Student: The target is a DUF1902 domain-containing protein from Eremococcus coleocola, possibly just one domain of it, and the binder is a nanobody.

Target sequence: MYYYFEKNKGKWHVKLDGKDKDLLDSFLQVEGASFADLIMDAIQEVKTSRQKSEFSGNTFSLNLDSNQALISDELGEQEIKLTSQDFISIFLFWSRLSRR

Starting nanobody: QVQLVESGGGLVQAGGSLTLSCVASGRSLELIEQGWFRQAPGKEREFVAAIVWEDDFTNYADSVKGRFTISRDDAKNTVYLQMNSLKPEETAVYYCAAEYAVDSEDRVSFKMYWGQGTQVTVSS

Modelled complex:
């Protein structure tokens, strides 16, 4: 999938094309820093056990398996689906950019 | 500028094995992911296998799982595709592809680079 990162007002944002394009960025902004370790645990669980894993944050949920990542708004009806490879790459890169 | 050079293609009998290599050169960009696609005559290019560079996470097309193995040698900037139990239907041009980060002060984007391809022919 096509994506890039853009720094705005001191924060790194992921930019996507398509419907619900802001949901992944909102997940990263709301959950990504505060719960980075828990999200990493979910990622590691998929890599080592090949089982599905879940993360539930304050506003969003992540459902992850070896093929697919599903991020959903727990209060709304919005969701975004991407490959697990894309999600893992985006999260790791975003986390690295954001630690600077 | 990134260059990808494939090698190892050729003619092999059905049930045989072949190893493809892809050497990346000519860059200082950060490699994100590298893998293999293939295109048979008259068909669309299809995904075969890829490896995420940071953590060796691998993914395979369902049609090749258990028969193909992707691996890497960081010292040589080389990715390998071991193809076992080859079928005539797997006759195609195999392309190496790699995704790199293109970094600037306020933007990081990603660019896909492609090799020129190597022919694999599996005879019945």
């Amino acid at each position: 999938m096509y994506y890039y990162f853009e720094k705005n007002k001191g924060k790194w944002h992921v930019k996507l094309d398509g419907k619900d394009k802001d949901l992944l960025d909102s997940f990263l902004q709301v959950e990504g820093a505060s719960f980075a370790d828990l999200i990493m645990d979910a990622i590691q669980e998929v890599k080592t056990s090949r089982q599905k894993s879940e993360f539930s944050g304050n506003t969003f949920s992540l459902n992850l398996d070896s093929n697919q990542a599903l991020i959903s708004d727990e209060l709304g009806e919005q969701e975004i689906k991407l490959t697990s490879q894309d999600f893992i790459s985006i999260f790791l890169f975003w986390s690295r950019l954001s630690r600077r | 500028q990134v260059q990808l050079v494939e090698s190892g293609g050729g003619l092999v009998q059905a049930g045989g094995s072949l190893t493809l290599s892809c050497v990346a050169s000519g860059r200082s960009l950060e490699l994100i992911e590298q893998g293999w696609f293939r295109q048979a005559p008259g068909k669309e290019r299809e995904f075969v296998a890829a490896i995420v560079w940071e953590d060796d996470f691998t993914n395979y097309a369902d049609s090749v799982k258990g028969r193909f193995t992707i691996s890497r040698d960081d010292a040589k900037n080389t990715v390998y595709l071991q193809m076992n139990s080859l079928k005539p239907e797997e006759t195609a041009v195999y392309y190496c592809a790699a995704e790199y980060a293109v970094d600037s002060e306020d933007r990081v984007s990603f660019k896909m680079y492609w090799g020129q391809g190597t022919q694999v022919t599996v005879s019945s």

How does it sit?

Tutor: All structures and binding outcomes here are computed predictions, not experimental measurements. Numbering runs sequentially along each chain, without an antibody scheme.

The binder's CDR3 loop lies along a target strand, making backbone hydrogen bonds to Phe5 and Lys7, and also reaches the target's Trp12, Phe93 and Leu97. CDR1 and CDR2 meet helices bearing Lys47, Gln85, Phe93 and Arg96. Each mutant is compared with the working design, the best so far, and every mutation is in the binder.

Student: Asp106 in CDR3 rests against the target's Lys7, and their backbones share a hydrogen bond. What does Asp106Glu do?

Tutor: Predicted binding is about the same, so Asp stays. Glu keeps the hydrogen bond but loses the packing, while CDR2 gains contacts with the target's Lys47, Gln85 and Leu92. The backbone bond probably matters more than side-chain length.

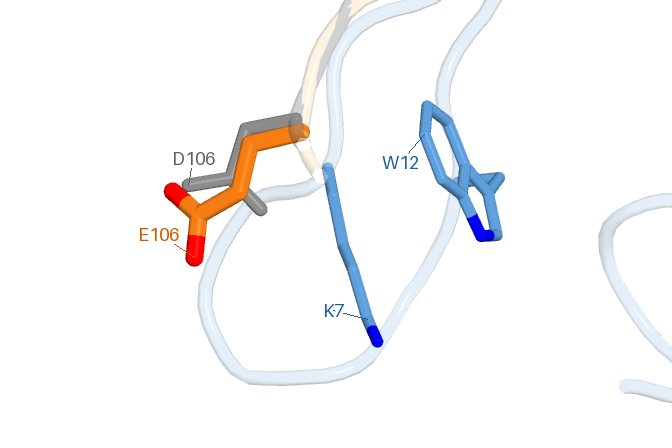
Asp106Glu beside target Lys7 and Trp12, with the old side chain gray, the new one orange and target residues blue. Dashes in these pictures mark polar contacts in a single prediction; the text goes by what most predictions agree on, which may be fewer bonds.

Student: Phe110, also in CDR3, nestles among the target's Tyr3, Tyr4, Phe5 and Phe93. What about Phe110Tyr?

Tutor: It is predicted to bind far worse. The mutant cannot be placed reliably, so its contacts are unknown. The aromatic cluster may offer neither room nor a partner for the added hydroxyl.

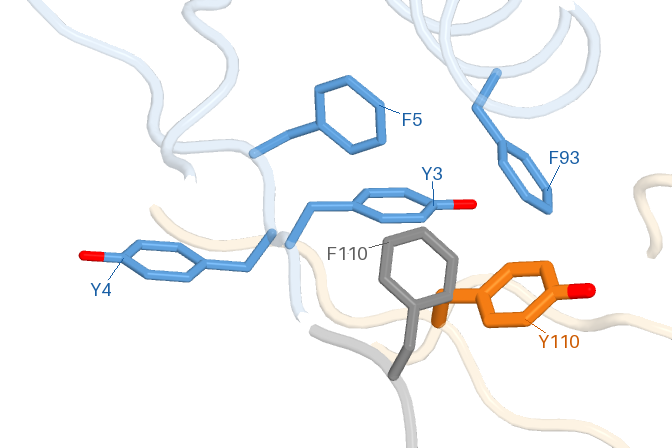
Phe110Tyr with target Tyr3, Tyr4, Phe5 and Phe93.

Student: Asp55 in CDR2 forms a salt bridge with the target's Lys47. How does Asp55Trp fare?

Tutor: The modelled interface is no better or worse, and Asp stays. Trp spreads over the target's Met40, Ile43, Gln44, Lys47, Ile88 and Leu92, with a backbone hydrogen bond to Lys47. Binder Val52 and Phe57 gain packing too. The extra contact may merely offset the lost salt bridge.

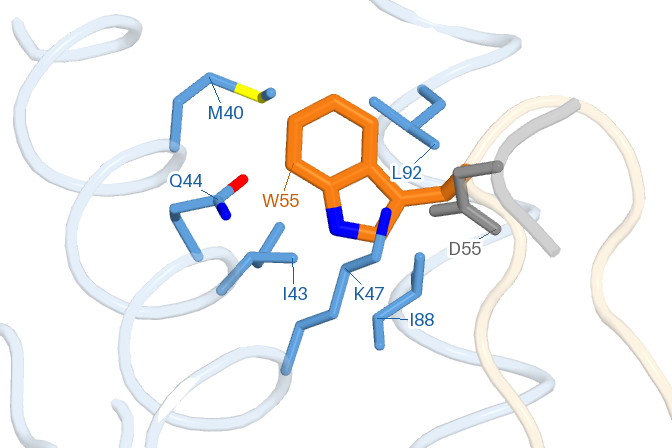
Asp55Trp with target Met40, Ile43, Gln44, Lys47, Ile88 and Leu92.

Student: Back at Asp106, against the target's Lys7, what about Asp106Tyr?

Tutor: Predicted binding holds level, and the working design stands. Tyr retains both the backbone bond and the packing against Lys7, suggesting that negative charge is dispensable here.

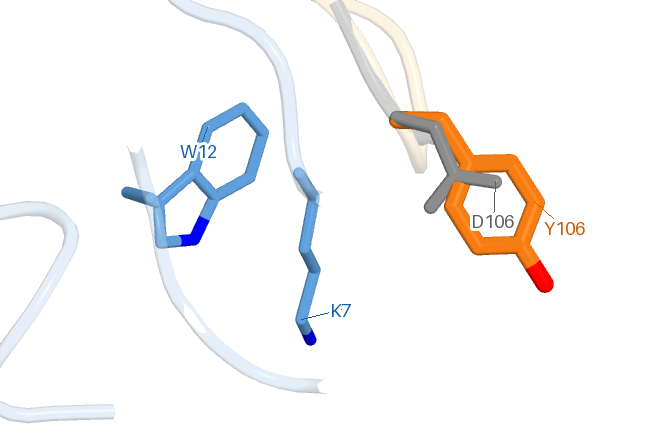
Asp106Tyr with target Lys7 and Trp12.

Student: Glu30 in CDR1 makes a salt bridge with the target's Arg96. What happens with Glu30Trp?

Tutor: The modelled interface deteriorates, leaving no dependable binding arrangement. Trp cannot supply the charge that pairs with Arg96, although its bulk could also be responsible.

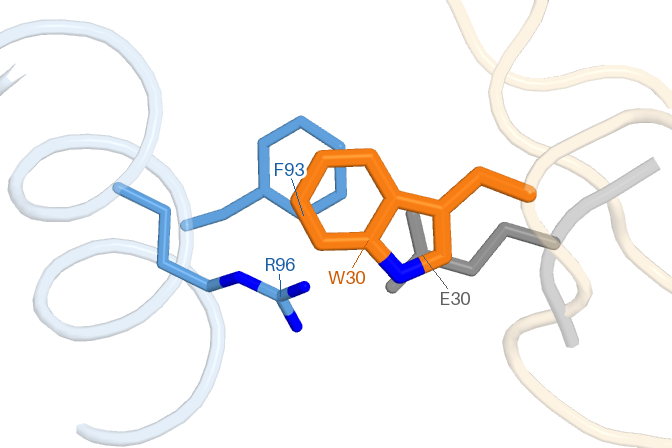
Glu30Trp with target Phe93 and Arg96.

Student: What if Phe110, in the target's aromatic cluster, is changed by Phe110His?

Tutor: That mutant is predicted to bind much worse, and its position is uncertain. His is a smaller, more polar ring, probably a poor match for these hydrophobic surroundings.

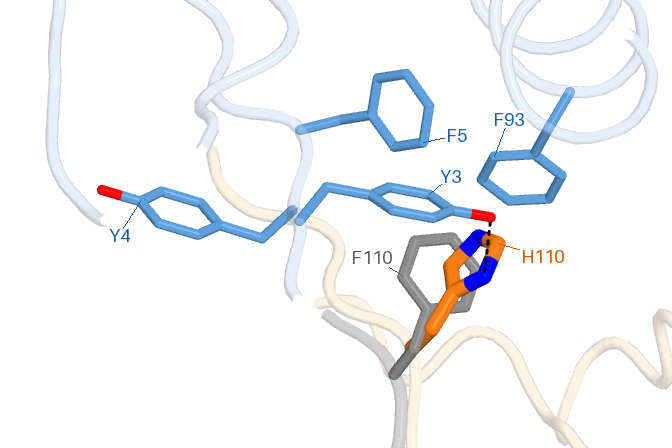
Phe110His with target Tyr3, Tyr4, Phe5 and Phe93.

Student: And Phe110Asp, among the same target rings?

Tutor: The modelled interface deteriorates sharply, with no trustworthy placement. Asp removes the ring and would bring a charge into a nonpolar site, where shedding its water is likely costly.

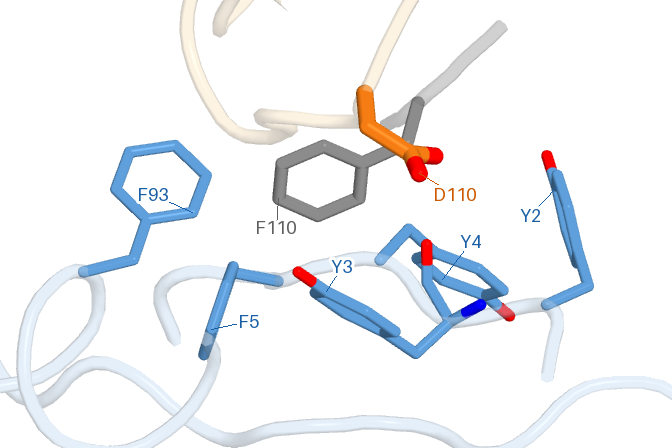
Phe110Asp with target Tyr2, Tyr3, Tyr4, Phe5 and Phe93.

Student: How about a small, neutral side chain there, Phe110Ser?

Tutor: It too is predicted to bind far worse, without a settled arrangement. Ser presumably leaves the ring's space empty, so charge alone cannot explain this position's sensitivity.

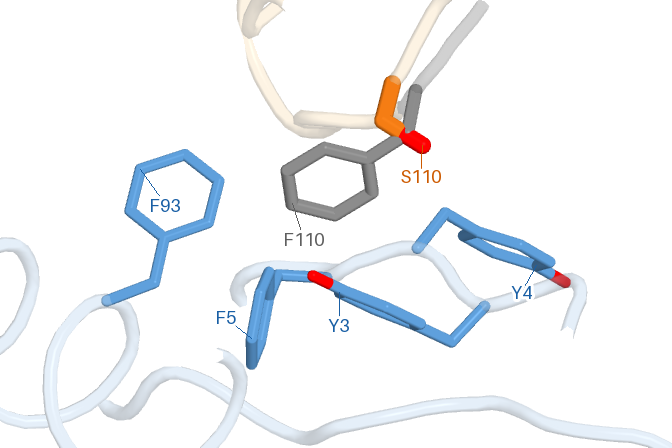
Phe110Ser with target Tyr3, Tyr4, Phe5 and Phe93.

Student: Phe110Leu would offer that cluster an aliphatic side chain. How does it do?

Tutor: It is predicted to bind worse, though less drastically than the other replacements, and its placement is also unreliable. I infer that hydrophobicity helps, but Phe's flat shape matters too.

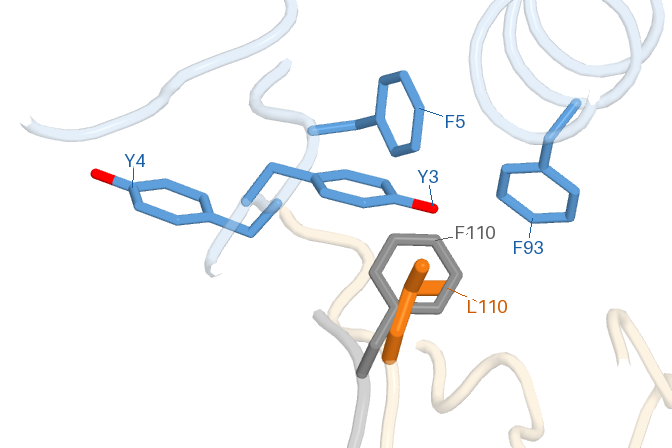
Phe110Leu with target Tyr3, Tyr4, Phe5 and Phe93.

Student: Arg107 in CDR3 lies against the target's Tyr4. What does Arg107Asn do?

Tutor: The modelled interface deteriorates greatly, and no new contacts can be trusted. Arg's long chain and flat, charged tip suit an aromatic face, which the short Asn probably cannot cover.

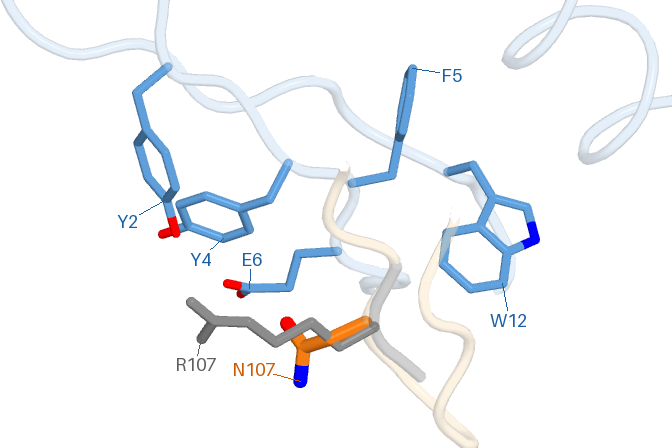
Arg107Asn with target Tyr2, Tyr4, Phe5, Glu6 and Trp12.

Student: Val52 in CDR2 only grazes the target's Gln85 and Ser89. What about Val52Ile?

Tutor: It is predicted to bind better and becomes the working design. Ile packs against the target's Gln85, Ile88 and Ser89, so its extra carbon probably fills a gap beside the helix. Binder Glu54 also gains contact with Leu92, and Asp55 with Lys47, but similar gains accompany Asp106Glu without benefit.

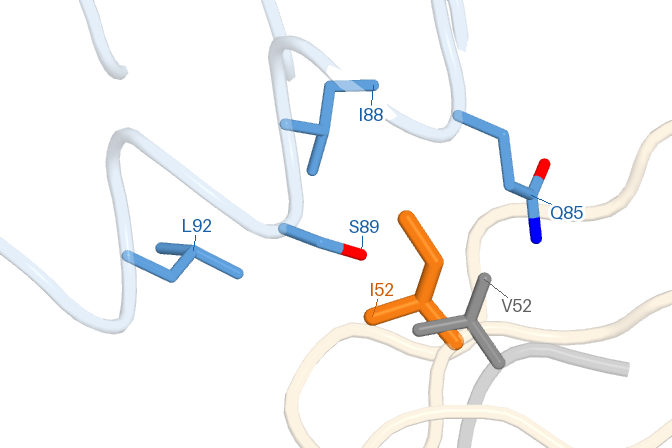
Val52Ile with target Gln85, Ile88, Ser89 and Leu92.

Student: Ser109 in CDR3 just brushes the target's Tyr4. With Ile52 in place, how does Ser109Val fare?

Tutor: It is predicted to bind far worse, with no reliable placement. So light a contact does not explain the loss. Perhaps a branched side chain disturbs the loop between binder Val108 and Phe110.

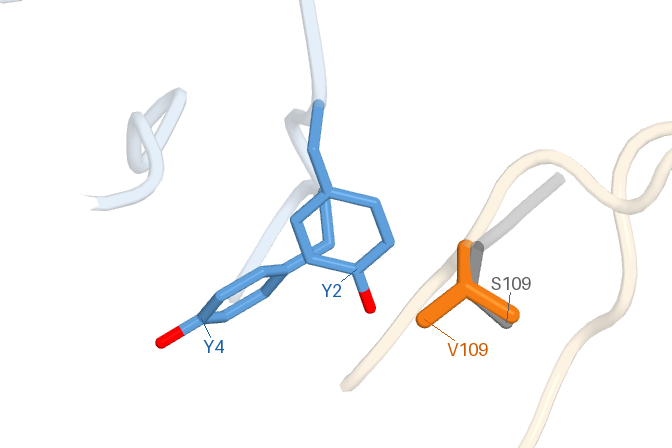
Ser109Val with target Tyr2 and Tyr4.

Student: In this working design, Phe110 packs against the target's Tyr3 and Phe5. What does Phe110Tyr do here?

Tutor: Again the modelled interface deteriorates severely and the arrangement is uncertain. Better packing in CDR2 apparently cannot compensate for the hydroxyl.

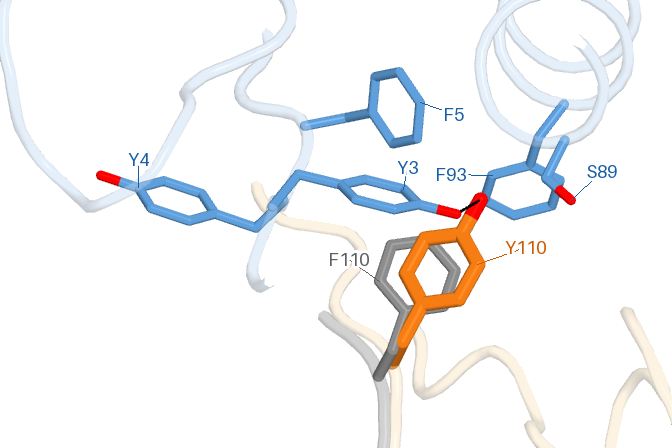
Phe110Tyr with target Tyr3, Tyr4, Phe5, Ser89 and Phe93.

Student: Val108 in CDR3 bonds to the backbone of the target's Phe5 and packs against Phe5, Trp12, Phe93 and Leu97. What about Val108Ile?

Tutor: Predicted binding is essentially unchanged, so Val stays. Ile keeps the backbone bond and the packing, except against Phe5. This hydrophobic pocket seems to tolerate an extra carbon without rewarding it.

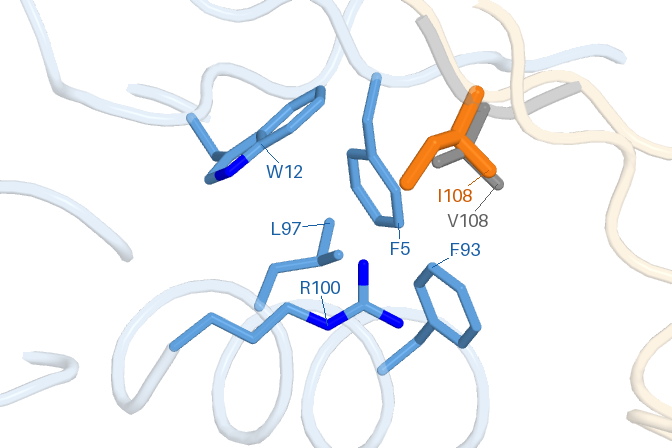
Val108Ile with target Phe5, Trp12, Phe93, Leu97 and Arg100.

Student: Asp55 now touches the target's Lys47, Ile88 and Leu92, with a salt bridge and a backbone hydrogen bond to Lys47. What happens with Asp55Asn?

Tutor: The modelled interface improves, and Asn55 joins Ile52 in the working design. Asn keeps the backbone bond and the Leu92 packing but loses the rest, so the contacts do not explain the gain. A small neutral residue may suit this partly hydrophobic patch. Removing charge is not necessarily enough, since Trp brings no gain in the starting design.

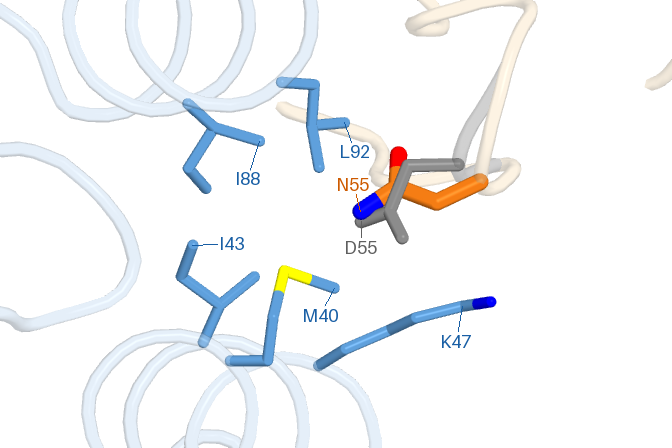
Asp55Asn with target Met40, Ile43, Lys47, Ile88 and Leu92.

Student: Phe110 now contacts the target's Tyr3, Tyr4, Phe5 and Phe93. How does Phe110Tyr fare alongside Ile52 + Asn55?

Tutor: It is still predicted to bind much worse, and cannot be positioned with confidence. The same result in each background suggests a local intolerance of the hydroxyl.

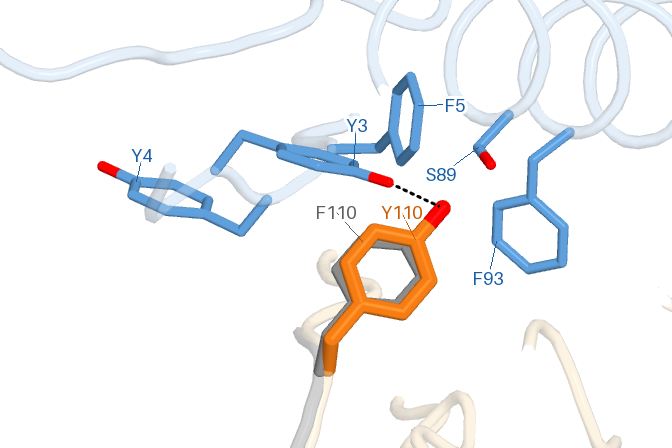
Phe110Tyr with target Tyr3, Tyr4, Phe5, Ser89 and Phe93.

Student: Asp106 still packs and bonds with the target's Lys7. What about Asp106Pro?

Tutor: The modelled interface is about as good as before, and Asp is retained. The backbone bond survives, presumably through the carbonyl, since Pro has no amide hydrogen. Packing on Lys7 goes, as does binder Val108's on Phe5 and Leu97, but so does a like-charge approach between binder Glu33 and target Asp86. These changes may balance.

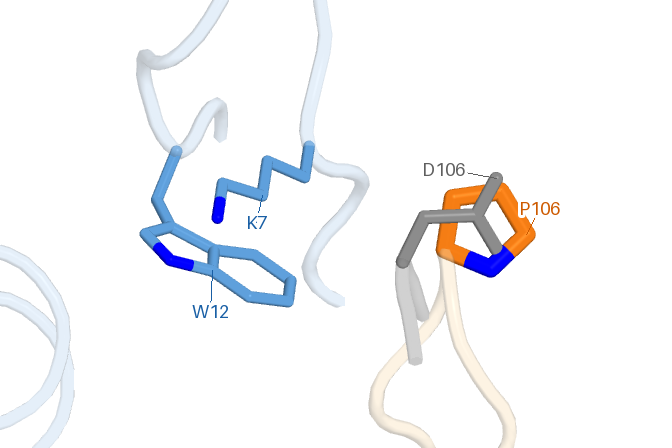
Asp106Pro with target Lys7 and Trp12.

Student: Glu99 in CDR3 makes only faint contact with the target's Tyr3. What does Glu99Lys do?

Tutor: It is predicted to bind far better and is carried forward. Lys only skims the target's Met1, Tyr3 and Asp86. Binder Glu33 gains a hydrogen bond to Ser89, while Phe110 loses its packing on Tyr4. The likely reason is electrostatic: with target Asp86 already close to binder Glu33, replacing another nearby acid with a base may ease repulsion, even without a salt bridge.

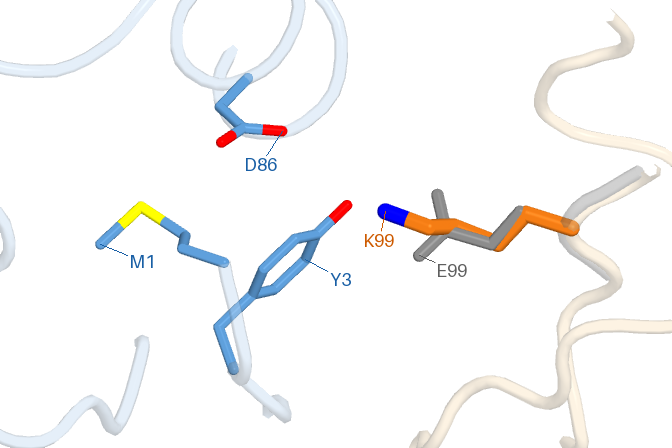
Glu99Lys with target Met1, Tyr3 and Asp86.

Student: Which design comes out best overall?

Tutor: Val52Ile + Asp55Asn + Glu99Lys, which is predicted to bind far better than the start and has a confidently modelled interface.

Final sequence: QVQLVESGGGLVQAGGSLTLSCVASGRSLELIEQGWFRQAPGKEREFVAAIIWENDFTNYADSVKGRFTISRDDAKNTVYLQMNSLKPEETAVYYCAAKYAVDSEDRVSFKMYWGQGTQVTVSS

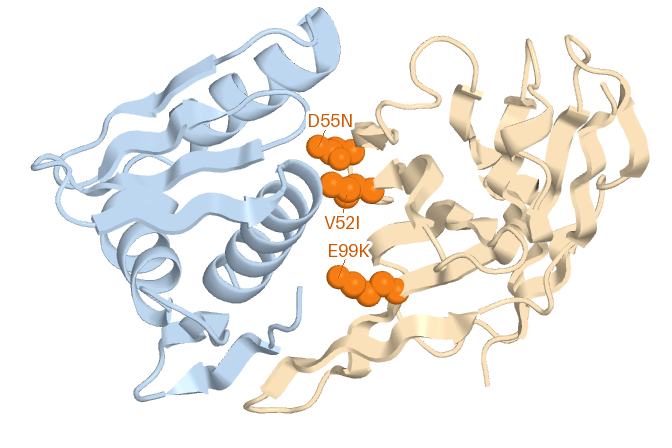
The whole final complex, with the target pale blue, the binder pale orange and side chains that differ from the start as orange spheres.

Student: What does this target want from a binder?

Tutor: The predictions favor a CDR3 that pairs its backbone with the target strand and fits the aromatic residues around it. That means Phe at binder position 110, Val or Ile at 108, and Arg at 107 against the target's Tyr4. Position 106 is permissive, with Asp, Glu, Tyr and Pro all preserving the backbone bond.

Along the helices, they favor Glu30 facing the target's Arg96, Ile52 against its Gln85, Ile88 and Ser89, and neutral Asn55 beside its Lys47 and Leu92. Near the target's Asp86, they strongly prefer Lys to Glu at binder position 99.

They argue against replacing Phe110, even with Tyr, against shortening Arg107 to Asn, and against Val at 109 or Trp at 30. Extra contact alone, as with Trp55, brings no predicted gain.